The target is the septum site-determining protein MinC from Helicobacter pylori.

Target sequence: MLKTNQKNVHAFEIEKQEPEAVIGFLEKNHALLQYFLIIFKYDIEPEVKAILHKHQLLFLETNRPLNGRHIKTMPLKEETNHPKPNHSKTEPKTTIYERHIRSGEEIYGANHLIFLGNIHNGAKIISEGCVSVYGVCEGAIVCFGECLILKEVKSAQIVF

Starting minibinder: SSVFLFLFARRVDGRLELEVSYVSGDFFLLLSRRGGRPSPRLARESELPPEVARIFRRVERRRQ

Every structure and effect described here came from computational prediction, and none was measured.

## Step 1: E19N

The swap E19N, in the binder's second strand, was predicted to be neutral. E19 had only grazed target A156, and N19 grazed both A156 and Q157. Losing the negative charge made little difference, probably because the side chain was so lightly engaged. The starting design remained the baseline.

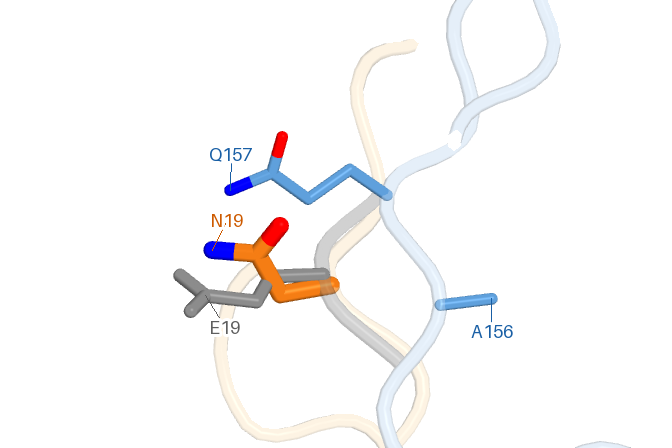
E19N beside target A156 and Q157, with the old side chain gray, the new one orange and target residues blue. Each close-up shows one of several predicted models, with close polar atoms joined by dashes; some don't hold up in repeat predictions, and the text doesn't count them.

## Step 2: V20I and L31F

Together, V20I in the second strand and L31F in the third were predicted to be neutral. I20 kept valine's contact with target V153 and its backbone hydrogen bonds to S155 and A156, while also reaching I158. F31, like leucine, lay against target L148 and F160. The swaps may each have done little or may have offset one another, and neither was kept.

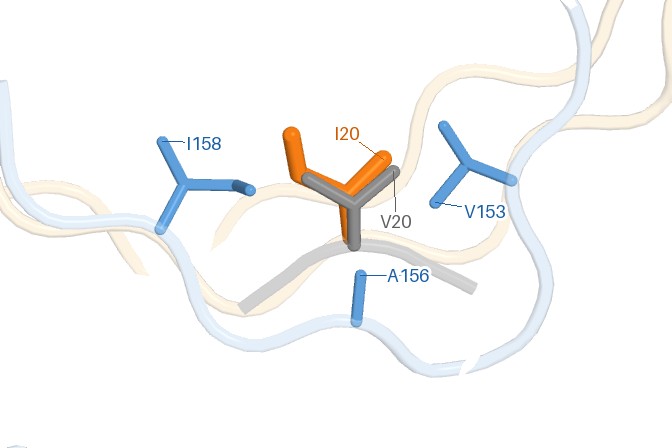
V20I with target V153, A156 and I158.

## Step 3: E17H

The prediction for E17H, in the second strand, was neutral. Glutamate had brushed target I158 and V159, whereas the histidine ring rested against V159. A ring can cover a nonpolar side chain better than a carboxylate can, but this contact alone brought no evident gain, and the baseline stayed the same.

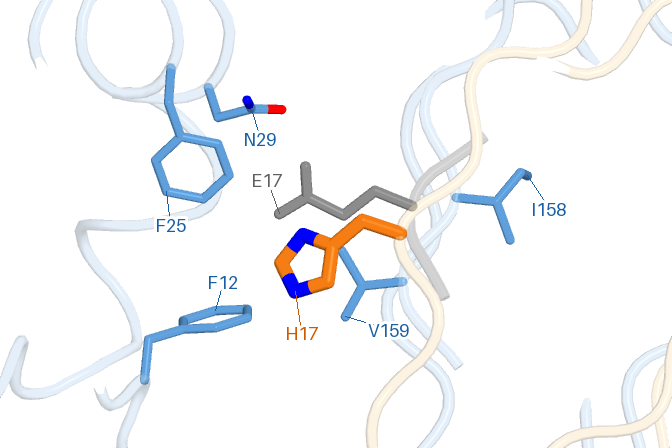
E17H among target F12, F25, N29, I158 and V159.

## Step 4: R15S and F27L

Pairing R15S in the second strand with F27L in a loop was also predicted to be neutral. The long R15 side chain had lain against target F144 and F160, while serine only skimmed F12 and F160. Residue 27 made glancing contact with target K151 in either form. Arginine's packing therefore seemed dispensable in this combination. The pair was not adopted.

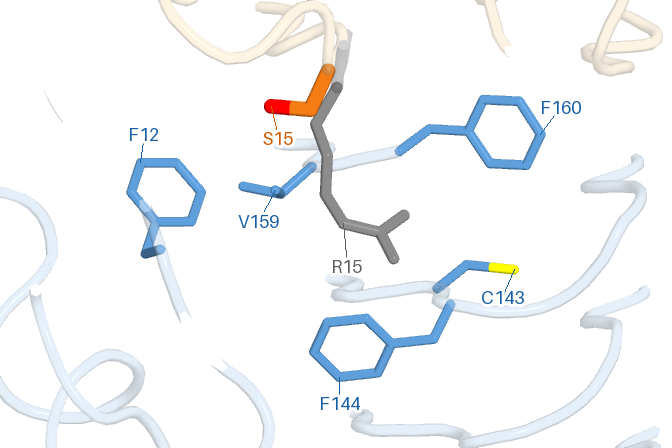
R15S near target F12, F144 and F160.

## Step 5: E17H and V23L

Combining E17H with V23L, both in the second strand, was predicted to be beneficial. H17 again met target V159. V23 had contacted target V153, and the longer leucine reached L150 and K151 as well, keeping the backbone hydrogen bond to V153 as the binder settled into a new position.

Since E17H alone had been neutral, the gain probably came from leucine covering more nonpolar surface, although the swaps may have cooperated. Both entered the baseline.

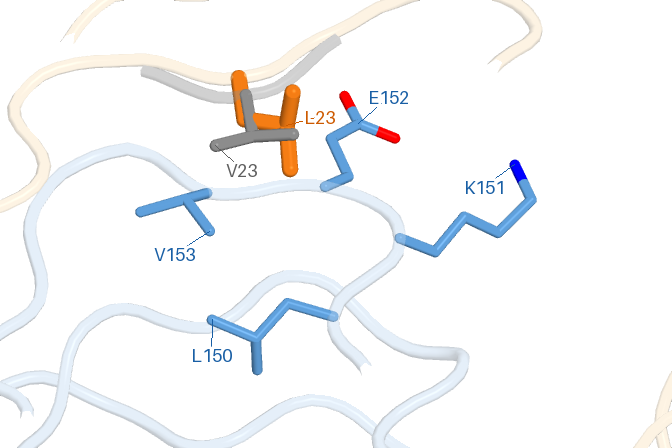
V23L with target L150, K151, E152 and V153.

## Step 6: L16F and S21G

L16F and S21G, two second-strand swaps, were predicted to be deleterious. F16 retained the backbone hydrogen bond to target F160 and added side-chain contact with it, but the binder moved and its R15 lost that same partner. Residue 21 stayed in light contact with target V153, K154 and S155. Glycine tends to destabilize strands and may have contributed, though the two effects could not be separated. The pair was dropped.

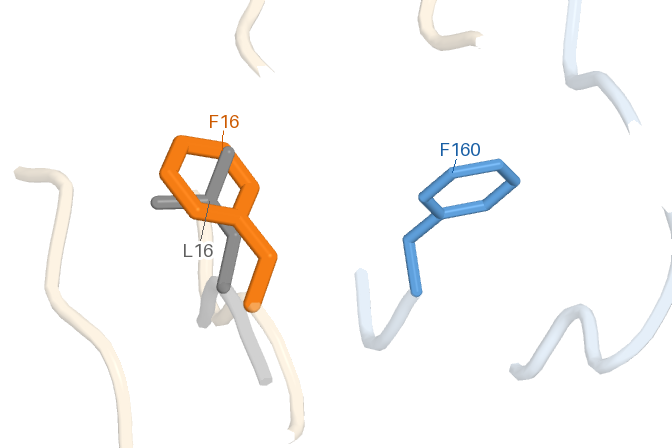
L16F beside target F160.

## Step 7: L31F

On its own, L31F was predicted to be deleterious. The ring preserved leucine's contacts with target L148 and F160 and added I158. However, the binder shifted, separating its R15 from target F160 and its F28 from target L150. The extra bulk may have disturbed neighboring packing, a cost not apparent in step 2, where V20I accompanied it on a different baseline. L31 was retained.

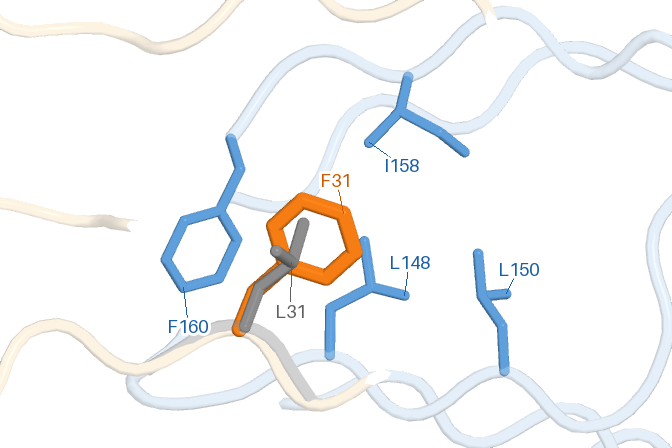
L31F among target L148, L150, I158 and F160.

## Step 8: V59L

In the binder's helix, V59L was predicted to be deleterious. Both valine and leucine contacted target L116 and Y134, so the contacts did not explain the loss. The binder did move, perhaps because the longer side chain fitted less comfortably between the helix and the target. The baseline kept V59.

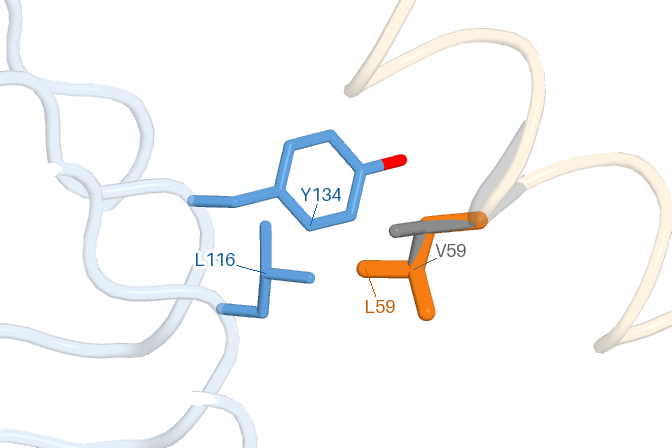
V59L against target L116 and Y134.

## Step 9: L42Y and E47Y

L42Y in the fourth strand and E47Y in a loop were together predicted to be strongly deleterious. Neither position had a lasting target contact before or after. Yet the binder shifted, and its F28, P49 and I55 lost contact with target L150, I149 and L116, respectively. The tyrosines may have acted indirectly by changing how the binder's own structure packed. Both were discarded.

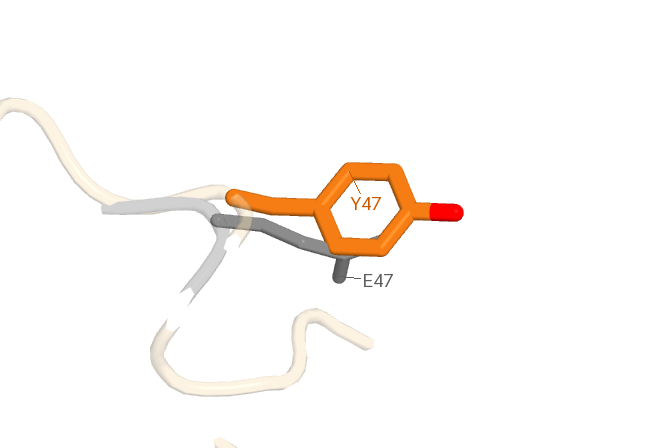
E47Y, with no target residue close enough to be drawn.

## Step 10: L18F and R41Q

The prediction was deleterious for L18F in the second strand combined with R41Q in the fourth. F18 kept the backbone hydrogen bond to target I158 and added packing against it. Q41 brushed target E15, where arginine had made no consistent contact. The binder moved and its R62 gained a salt bridge with target E98, so the new contacts offered no clear reason for the decline. Neither swap was kept.

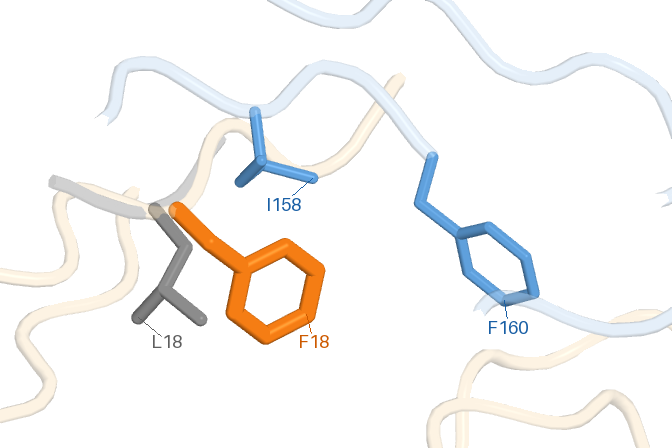
L18F with target I158 and F160.

## Step 11: L18V

The single swap L18V was predicted to be deleterious. The backbone hydrogen bond to target I158 survived, although the binder's position changed. Contacts alone did not account for the result. Taken with step 10, it suggested that leucine's size and shape suited this site better than a shorter branch or a ring, and L18 stayed.

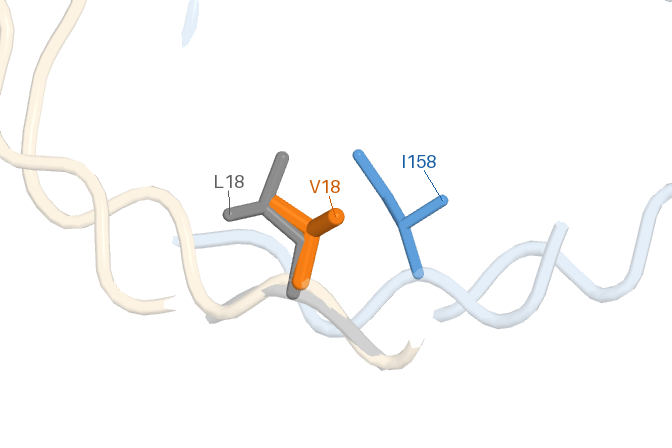
L18V beside target I158.

## Step 12: V20L and R44Q

V20L, together with the loop swap R44Q, was predicted to be strongly deleterious. L20 kept valine's contacts with target V153 and A156 and reached I158, while residue 44 remained off the interface. The binder moved and lost the same three nonpolar contacts as in step 9.

Isoleucine had also reached I158 in the neutral step 2, so leucine's different branching may have mattered, though R44Q could equally have been responsible. The baseline was unchanged.

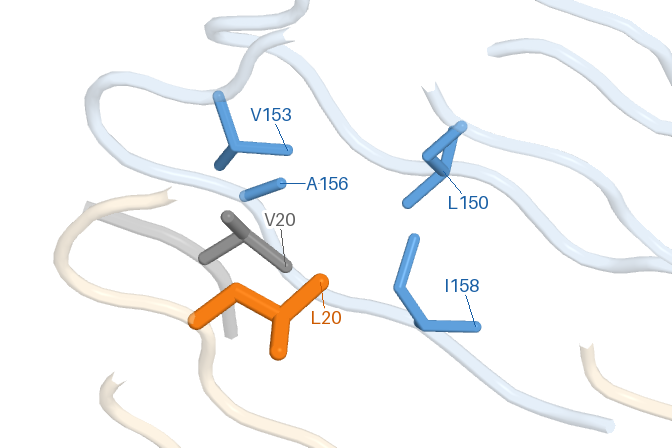
V20L among target L150, V153, A156 and I158.

## Step 13: V20T and R44M

A deleterious effect was predicted for V20T with R44M. Threonine resembles valine in shape but replaces a methyl group with a hydroxyl. T20 lost the packing against target V153 and the backbone hydrogen bond to A156, merely grazing S155 and A156 as the binder shifted. This suggested a need for a nonpolar side chain, although M44, which had no persistent target contact, could have acted indirectly. Both swaps were set aside.

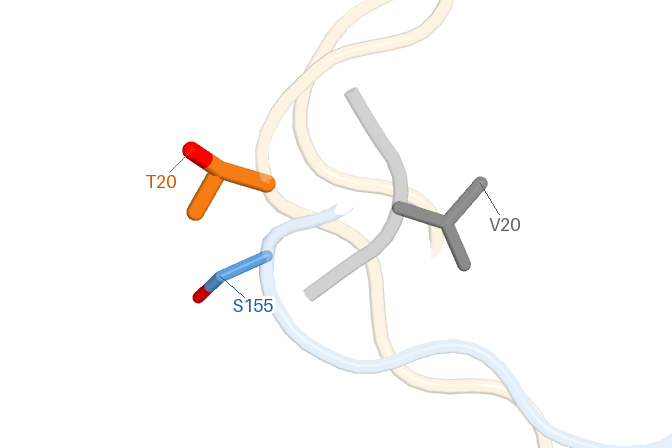
V20T near target S155.

## Step 14: F27G

The loop swap F27G was predicted to be beneficial. Residue 27 only brushed target K151 before and after, but the binder repositioned. Its L23 gained contact with target E152, and its R33 gained packing and a backbone hydrogen bond with E146, while its F28 left target L150.

The E146 contacts had also appeared in deleterious steps, so they were not a sufficient explanation. Glycine may have let the loop adopt a backbone shape less accessible to phenylalanine or leucine. G27 joined the baseline.

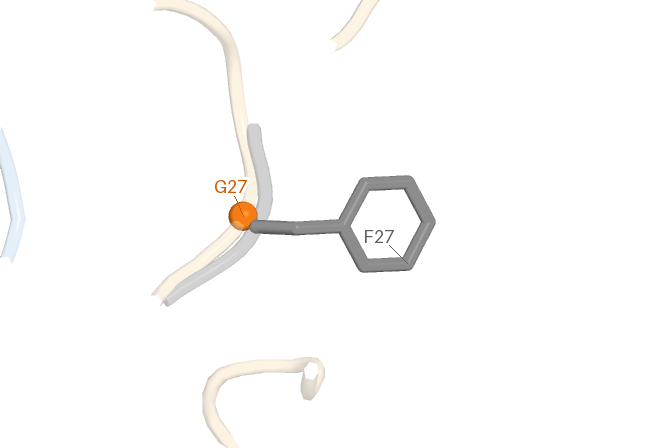
F27G, with no target residue near enough to be shown.

## Step 15: L23Q and L48Q

Introducing L23Q in the second strand and L48Q in a loop was predicted to be strongly deleterious. Of leucine's partners, target L150, K151, E152 and V153, Q23 kept only E152, and its backbone hydrogen bond to V153 disappeared. Q48 traded packing against target I149 for a hydrogen bond to Y134.

As the binder moved, its helix also lost contacts with target L116 and Y134. Polar amides were probably poor replacements on these nonpolar surfaces, though their separate costs were unknown. Both leucines stayed.

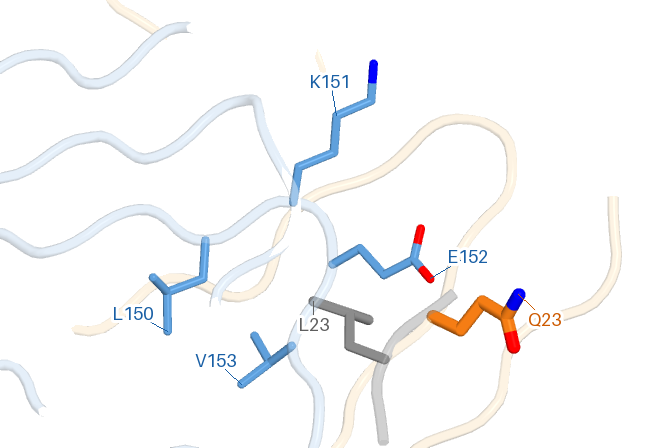
L23Q with target L150, K151, E152 and V153.

## Step 16: L31F

On the baseline containing G27, L31F was again predicted to be deleterious. F31 added target I158 to its partners L148 and F160, but binder L18 lost its packing against I158. Binder R15 also left target V159, and R33 lost its backbone bond to E146. The ring seemed to gain contact at its neighbors' expense, and it was not kept.

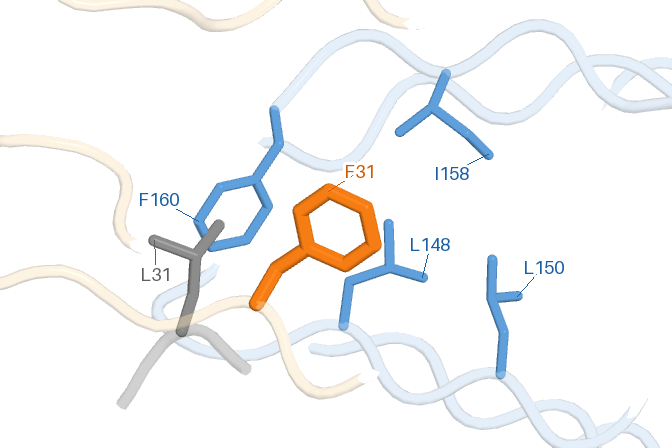
L31F surrounded by target L148, L150, I158 and F160.

## Step 17: L29T

In the third strand, L29T was predicted to be strongly deleterious. Threonine maintained the backbone hydrogen bond to target L150 but lost leucine's packing against it. The binder shifted, breaking contacts from its residues 15 to 17 to target V159 and F160. A shorter, more polar side chain apparently could not hold this region in place, and L29 was retained.

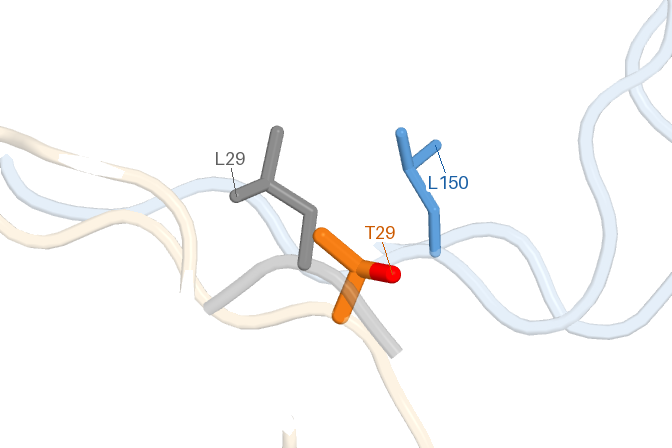
L29T beside target L150.

## What the predictions favor

The best design was the baseline from step 14, carrying E17H, V23L and F27G. It was predicted to be a large improvement on the start, with a confidently modelled interface.

Final minibinder: SSVFLFLFARRVDGRLHLEVSYLSGDGFLLLSRRGGRPSPRLARESELPPEVARIFRRVERRRQ

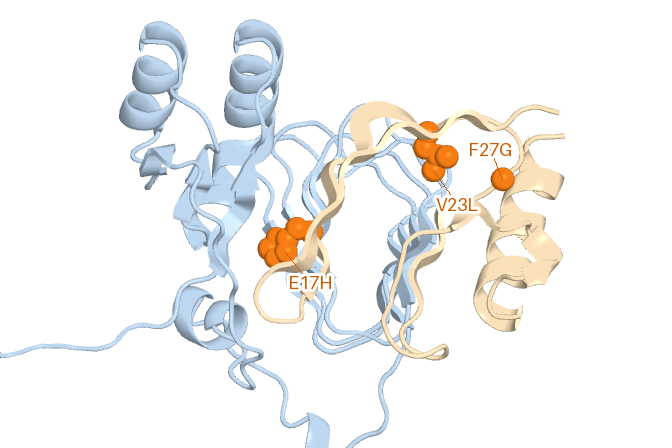
The final complex, with the target pale blue, the binder pale orange and side chains that differ from the start as orange spheres.

The predictions favored a binder that paired its strands with the target's backbone and covered the nonpolar side chains alongside. Binder residues 16, 18, 20 and 23 hydrogen-bonded to target F160, I158, A156 and V153, while 29 and 31 bonded to L150 and L148. Leucine was preferred at binder positions 18, 23, 29 and 31, with a nonpolar, beta-branched residue such as valine at 20 and glycine in the loop at 27. Positions 15, 17 and 19 appeared more tolerant.

Elsewhere, binder F28, L30, L48, P49 and V52 covered target I149, and the helix presented nonpolar I55, F56 and V59 to the patch around L116 and Y134. Binder R33, E51 and E60 supplied hydrogen bonds. Of these positions, only 48 and 59 were varied.

The predictions argued against polar replacements at the nonpolar contacts, extra bulk at 31 or 59, and the paired tyrosines at 42 and 47. This target favored side chains that extended coverage while leaving their neighbors' packing largely intact.